Our target is the enzyme peptide methionine sulfoxide reductase MsrB, which repairs oxidized methionine, and our binder is a nanobody. Both are numbered sequentially along the chains shown. All poses and outcomes here are inferred from a structure prediction model's view of the interface; none is measured.

Target, MsrB: MSNTKPSERDLKSRLTDEQFQVTQQKGTERAFTGKYVDHKADGTYRCVCCDAELFSSTHKYDSGSGWPSFWLPLAGEAVRTVRDESHGMVRDEVVCSACGAHLGHVFPDGPEPTGLRYCINSASLDFAGDD
Starting nanobody: QVQLQESGGGSVQAGGSLKLSCAASGRTDSIDAMGWFRQAPGQDREFVATIFRDGRTYYADSVKGRFTISRDNAKNTGYLQMNSLKPEDTAVYYCAAIVSEGYGSMAPYEYWGQGTQVTVSS

Backbone model:
């Protein structure tokens, strides 16, 4: 379980600069620029760093936020949250449980049944279609 | 704190037009984006359109080409021009705002208006 995280050298050689900045340096891609913001294909979104399965297309929805949005992760342990209450706003950072890559944030402004919006950088994801 | 007030709702026949307004007050200099959402009875709230401070606009597929979002930063007011209205556009329309300290980070739609009814009859 532990030490499945790719090394920094491997990530720098494989990832684009933006993917590295987002996943390893807690960057945020510019709103509405990510390749998955308007992506509608059926399939699974995996961690770009370690290939762990994170989100299903069946939980993806149009939030108008400017980032890919999901109301539920693929499995309860696929992601972890890190609470951040600074600046008068409730924000929970979302990271990949397997490798710790930064993915985005989760907010309580999502749809039923969870009421949650997992607001995720496209640069942290790699899509695998069902077909 | 930011307060939002919608106006301009009403009843119109299919094919008609309405223009909604969203007046913002309070700490309006912190509004990064203004958005419109709608909810019909028994349906989930649906994204309609968003406009950012820098003028970028984004639309749901169901309204592209028919609706136009705009904002007047000097008046702290957003607008939704709705043309070619259809009965399926009938809903309560809500204005919402994202407040950000300009950090380029993800943030919620924290502030919402009370909603304005739009009814489109055939």
């Amino acid at each position: 379980m532990s030490n499945t995280k790719p090394s920094e050298r491997d990530l720098k050689s494989r990832l684009t600069d933006e993917q590295f900045q987002v996943t390893q340096q807690k960057g945020t891609e510019r709103a509405f620029t990510g390749k998955y913001v308007d992506h509608k294909a059926d399939g699974t979104y995996r961690c770009v760093c370690c290939d762990a399965e994170l989100f299903s297309s069946t939980h993806k929805y149009d939030s108008g936020s400017g980032w890919p949005s999901f109301w539920l992760p693929l499995a309860g342990e696929a992601v972890r949250t890190v609470r951040d209450e600074s600046h008068g706003m409730v924000r929970d950072e979302v990271v990949c449980s397997a490798c710790g890559a930064h993915l985005g944030h989760v907010f309580p402004d999502g749809p039923e049944p969870t009421g949650l919006r997992y607001c995720i950088n496209s640069a942290s994801l790699d899509f695998a279609g069902d077909d | 704190q930011v307060q939002l007030q919608e106006s301009g709702g009403g009843s119109v026949q299919a094919g008609g037009s309405l223009k909604l307004s969203c007046a913002a007050s309070g700490r309006t200099d912190s509004i990064d984006a203004m958005g419109w959402f709608r909810q019909a009875p028994g349906q989930d709230r649906e994204f309609v359109a968003t406009i950012f401070r820098d003028g970028r606009t984004y639309y749901a597929d169901s309204v592209k080409g028919r609706f136009t979002i705009s904002r007047d930063n000097a008046k702290n007011t957003g607008y939704l021009q709705m043309n070619s209205l259809k009965p399926e556009d009938t809903a309560v329309y809500y204005c919402a705002a994202i407040v950000s300290e300009g950090y380029g980070s993800m943030a919620p739609y924290e502030y919402w208006g009370q909603g304005t009814q739009v009814t489109v009859s055939s």

In the starting pose, the binder's CDR3 supplies the centre. Its Met106 sits among the target's Thr28, Trp67, Gly104, Phe107, Cys119, Ile120 and Asn121, while its backbone hydrogen-bonds to Arg91. Binder Pro108 lies against target Phe107. From CDR2, Phe52 and Tyr58 cover target Phe32, and Asp54 forms a salt bridge with Arg30. Framework Phe47 rests on Ser63 and Gly64.

## Mutant 1: S105Y with A107R

Both mutations are in CDR3. Ser105 only grazes the target's Trp67 and Arg91; Ala107 hydrogen-bonds through its backbone to Arg117. Predicted affinity for the target following S105Y and A107R, with the starting design as reference, decreases. The working design stays as it was. Neither new side chain settles into a reliable position. Arg107 may be repelled by the target's Arg117, but the pair doesn't tell us which mutation hurts.

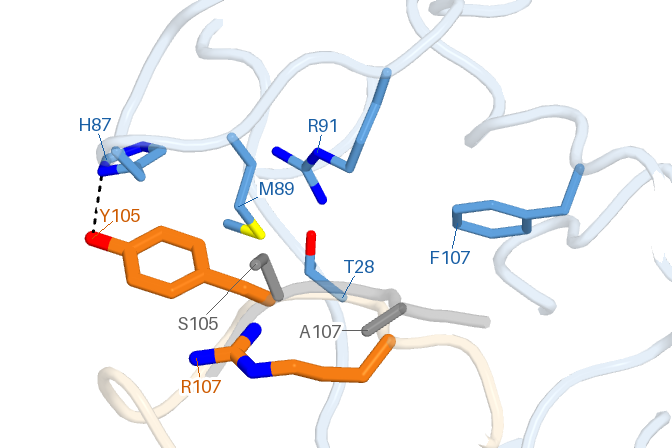
S105Y and A107R near target residues His87, Met89, Arg91 and Phe107; old side chains gray, new ones orange, target blue. In every panel, a dashed line is a polar contact in that particular model; a bond that most other predictions lack is treated as absent in the text.

## Mutant 2: P108I

Pro108, in CDR3, packs against target Phe107. Binding is what we examine for P108I, and the predicted result is a loss relative to the working design, which we keep. Ile108 leans on Asp109 instead of Phe107, and the backbone bonds from Met106 to Arg91 and from Tyr109 to Asp109 disappear. An oily side chain gains little from a charged aspartate, which may be part of the reason.

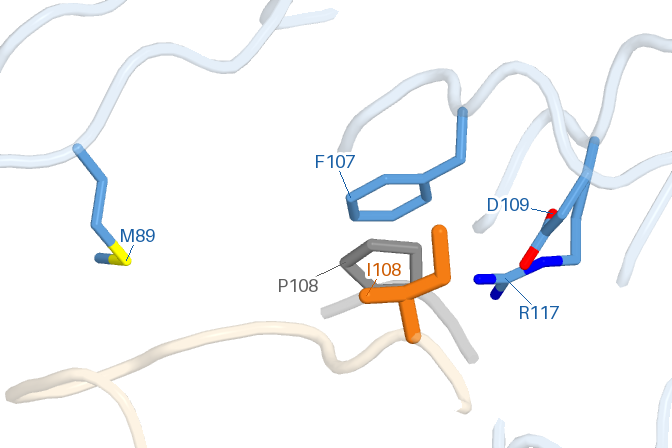
P108I beside target residues Phe107 and Asp109.

## Mutant 3: Y58R with Y109A

Tyr58, in CDR2, covers target Phe32. Tyr109, in CDR3, hydrogen-bonds through its side chain to the backbone of Gly64 and through its own backbone to Asp109. Relative to the working design, Y58R plus Y109A is predicted to bind much worse, so it is dropped. Neither replacement is placed with confidence. The mutant gives up two aromatic rings at once, a plausible cause, though the blame can't be divided.

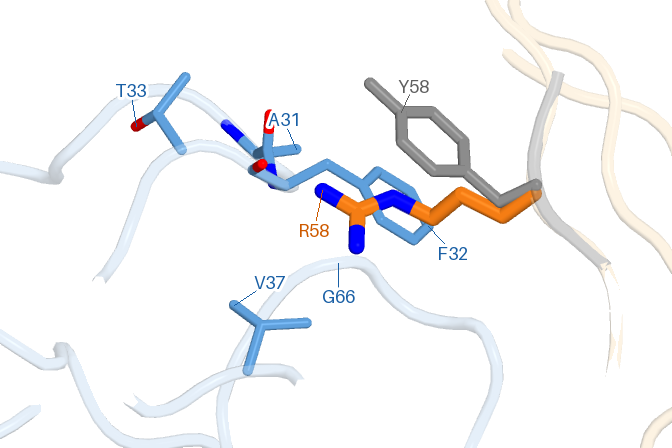
Y58R, laid onto the earlier design's pose, near target residues Ala31 and Phe32.

## Mutant 4: A107Y

Back to Ala107, whose backbone bonds to target Arg117, now with an aromatic replacement. In summary, A107Y and predicted binding to the target: direction, none to speak of. The working design doesn't change. Tyr107 keeps the backbone bond and adds packing on Met89, but Thr50 loses its side-chain bond to the backbone of Gly64. The gain and the loss may roughly cancel.

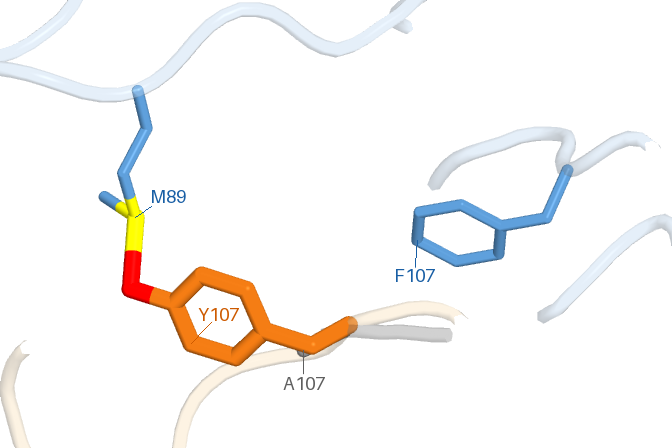
A107Y near target residues Met89 and Phe107.

## Mutant 5: S105D with M106L

Ser105 still only grazes Trp67 and Arg91, while Met106 fills the central pocket and holds Arg91 through its backbone. Where S105D and M106L are made, this binder's predicted affinity slips a long way, and we keep the working design. Neither residue finds a trustworthy position. Leucine is as oily as methionine but branched and less flexible, so shape may matter here; the aspartate could equally be at fault.

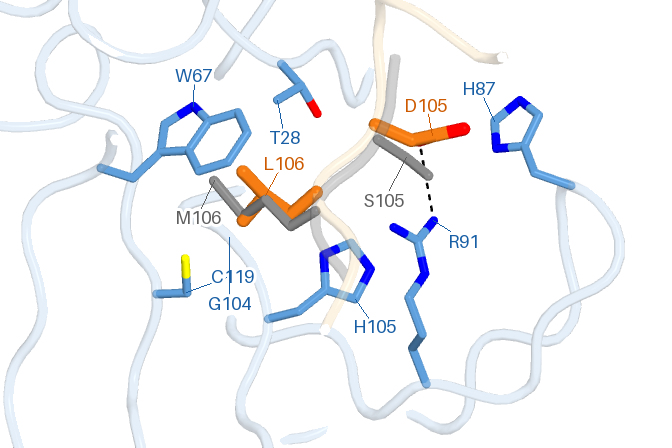
S105D and M106L near target residues Trp67, Arg91, Gly104 and Cys119.

## Mutant 6: A33R with S105Y

Ala33, in CDR1, has no steady contact with the target, and Ser105 has only its faint one. Predicted affinity following A33R and S105Y, against the working design, increases. This mutant becomes the working design. Arg33 hydrogen-bonds to the backbone of Ser65, and Tyr105 packs on His87 and Met89. Thr50 trades its Gly64 bond for packing on Phe32. A long polar arm and an aromatic ring may both contribute, but their shares are unknown.

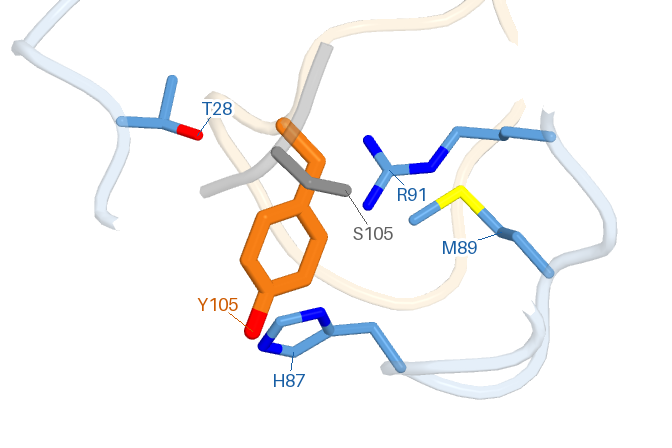
S105Y beside target residues His87 and Met89.

## Mutant 7: R33K

Arg33 now holds the backbone of target Ser65, and lysine would keep the positive charge. Binding is the question for R33K, and the predicted result is a loss relative to the working design, which stands. Lys33 still makes the Ser65 bond. Elsewhere, Tyr109 loses its bond to Gly64, and binder Asp44 packs on Pro111 but sits near the like-charged Glu112. These contacts don't settle the cause; arginine's larger capacity for hydrogen bonding may count.

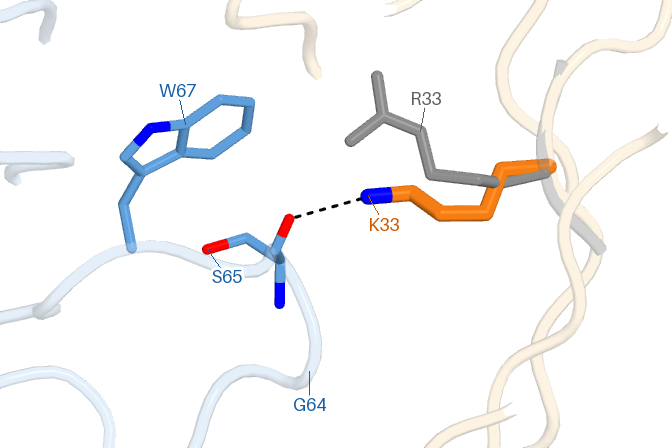
R33K near target residues Gly64, Ser65 and Trp67.

## Mutant 8: T50V with P108Y

Thr50, in CDR2, packs on target Phe32, and Pro108 on Phe107. Relative to the working design, T50V plus P108Y is predicted to bind far worse, and it goes no further. Val50 keeps Phe32, and Tyr108 touches both Phe107 and Asp109, yet the whole pose shifts. The bulk of tyrosine in proline's place may force that movement, though T50V isn't tested alone.

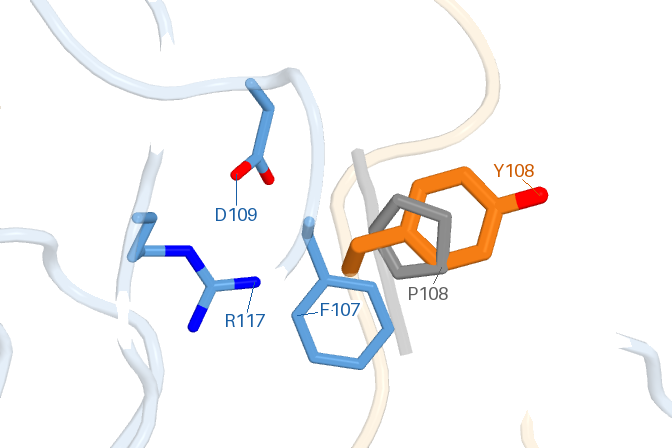
P108Y near target residues Phe107, Asp109 and Arg117.

## Mutant 9: G102Y with A107V

Gly102, in CDR3, has no steady target contact; Ala107 has its backbone bond to Arg117. In summary, G102Y with A107V and predicted binding to the target: direction, upward. We carry both mutations forward. Tyr102 packs on Met89, while Val107 merely brushes Met89, Phe107 and Arg117 and loses the backbone bond. Tyr109 loses its bonds to Gly64 and Asp109, but Asp44 packs on Pro111 and bonds to the backbone of Glu112. The added ring on Met89 is a likely contributor, not a proven one.

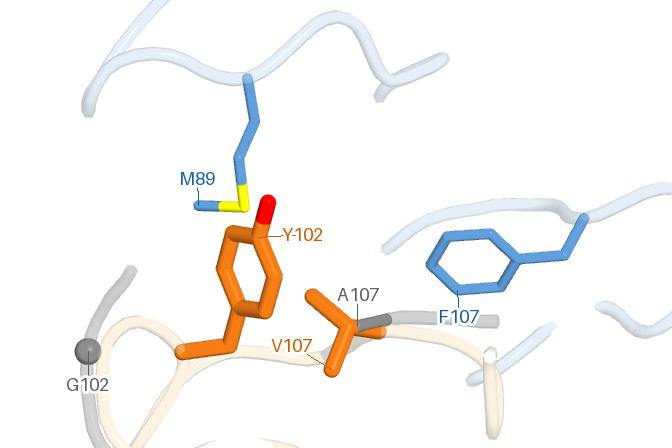
G102Y and A107V near target residues Met89 and Phe107.

## Mutant 10: R33I

Arg33 again, bonded to the backbone of Ser65, this time with an oily replacement. Where R33I is made, this binder's predicted affinity slips, so Arg33 stays. Ile33 makes no steady target contact. Two acidic pairs also draw close: binder Asp44 with target Glu112, and binder Asp61 with target Asp62. Isoleucine's side chain cannot hydrogen-bond, which probably explains at least part of the loss.

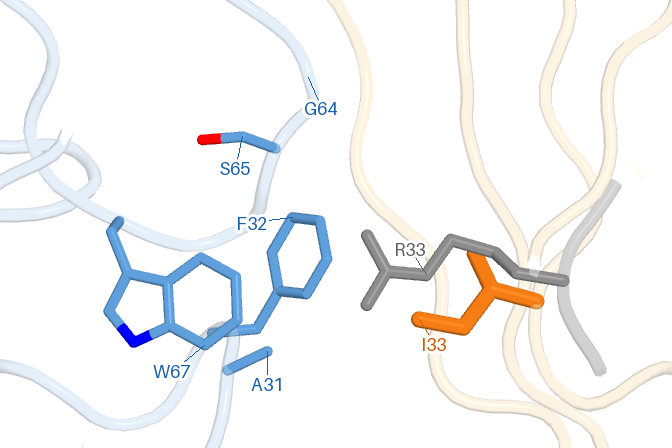
R33I near target residues Phe32, Gly64 and Ser65.

## Mutant 11: E110Q

Glu110 lies in CDR3 without a steady target contact, and this mutation removes its negative charge. Predicted affinity following E110Q, with the working design as reference, increases, and Gln110 is kept. It touches nothing steadily either, and the one new feature, Asp44 near the like-charged Glu112, looks unhelpful. The contacts don't explain this gain.

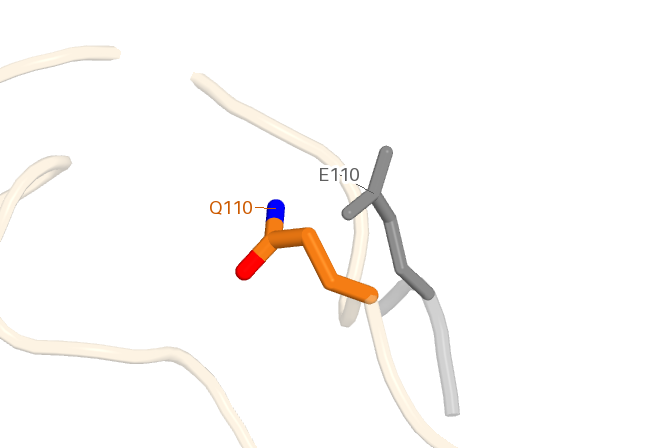
E110Q, with no target residue close enough to be drawn.

## Mutant 12: Y105I with M106I

Tyr105 hydrogen-bonds to target His87 and packs on His87 and Met89; Met106 remains in its central pocket. Binding is examined for Y105I plus M106I, and the predicted result is a large loss relative to the working design, which we retain. Neither isoleucine is placed reliably. Losing the aromatic, hydrogen-bonding tyrosine and the flexible methionine together plausibly costs a lot, but we can't apportion it.

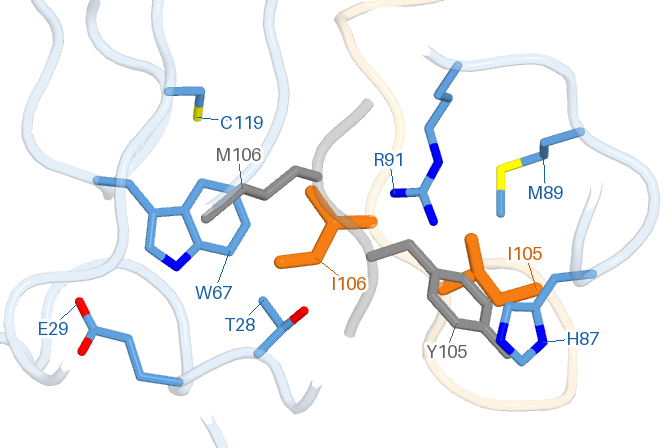
Y105I and M106I, laid onto the earlier design's pose, near target residues Trp67, His87, Met89 and Arg91.

## Mutant 13: D32E with G104F

Asp32, in CDR1, has no steady target contact, and Gly104, in CDR3, just touches Thr28. Relative to the working design, D32E plus G104F is predicted to bind better, and both mutations are carried forward. Glu32 still makes no steady contact; Phe104 grazes Thr28 and Arg30. Arg33 also bonds to the backbone of Gly64, and binder Arg56 no longer crowds target Arg30. Less repulsion between those arginines may help.

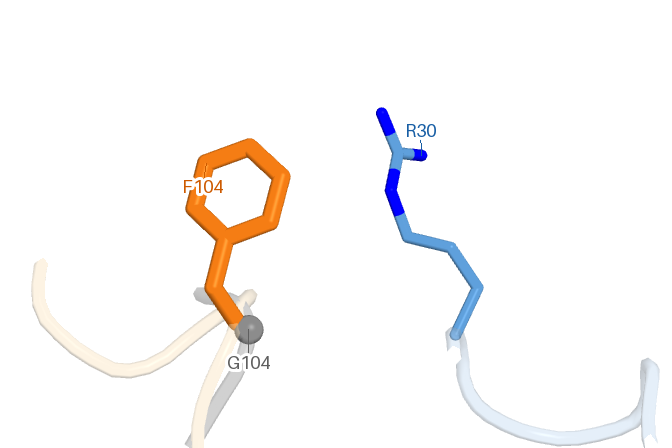
G104F near target residue Arg30.

## Mutant 14: Y102I with M106W

Tyr102 packs on target Met89, and Met106 fills the central pocket. In summary, Y102I with M106W and predicted binding to the target: direction, sharply downward. The working design is unchanged. Neither new residue has a dependable position. Tryptophan may simply be too large for methionine's place, though losing Tyr102 could contribute.

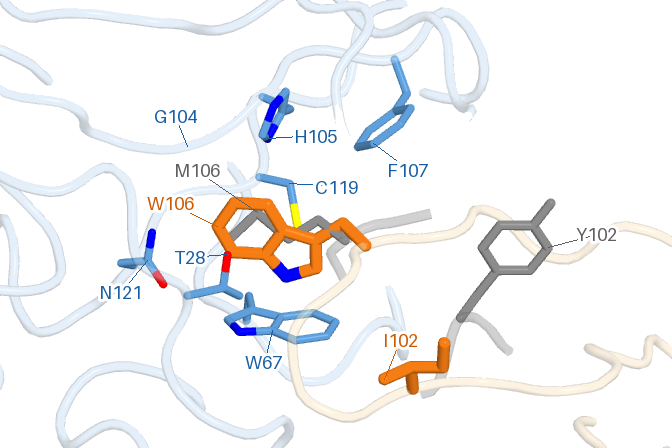
Y102I and M106W near target residues Trp67, Gly104, Phe107 and Cys119.

## Mutant 15: F104E with P108N

Phe104 grazes Thr28 and Arg30, and Pro108 packs on Phe107. Where F104E and P108N are made, this binder's predicted affinity slips badly, and the mutant is set aside. Glu104 barely meets Thr28. Asn108 gains a hydrogen bond to Arg117 and packs on Asp109, but leaves Phe107, while Arg56 again crowds Arg30. Polar contacts may not repay the lost oily one.

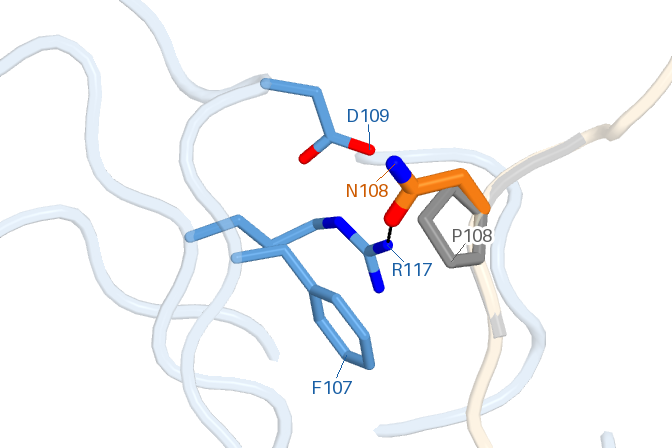
P108N near target residues Phe107, Asp109 and Arg117.

## Where we end up

The best design is the mutant 13 sequence, carrying D32E, A33R, G102Y, G104F, S105Y, A107V and E110Q. It is predicted to bind far better than the start.

Final nanobody: QVQLQESGGGSVQAGGSLKLSCAASGRTDSIERMGWFRQAPGQDREFVATIFRDGRTYYADSVKGRFTISRDNAKNTGYLQMNSLKPEDTAVYYCAAIVSEYYFYMVPYQYWGQGTQVTVSS

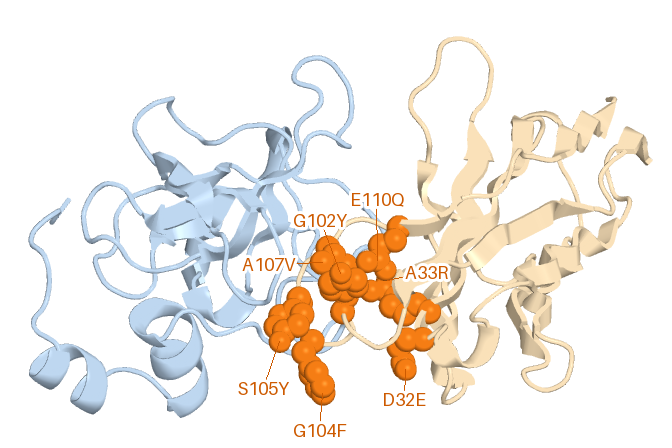
The whole final complex, target pale blue and binder pale orange, with changed side chains as orange spheres.

## What this target wants

The predictions favor a flexible, oily methionine at binder position 106, in the target's central pocket. Leucine, isoleucine and tryptophan all accompany large predicted losses, though always beside a second mutation. Position 108 favors proline against Phe107: isoleucine scores worse alone, and tyrosine and asparagine do so in pairs.

Position 33 favors arginine, reaching the backbone of Ser65 and Gly64; lysine and isoleucine each fall short alone. Tyrosines at 102 and 105 suit Met89 and His87, but the evidence comes from paired mutations, and Tyr105 also appears in the losing pair with Arg107. Position 107 tolerates tyrosine and accepts valine in a winning pair; arginine there is a risk beside Arg117.

Around Phe32, keep the oily and aromatic contacts from CDR2. Avoid crowding Arg30 with more positive charge, and avoid trading the Phe107 contact for polar ones. Finally, E110Q reminds us that a residue can matter to the prediction without touching the target.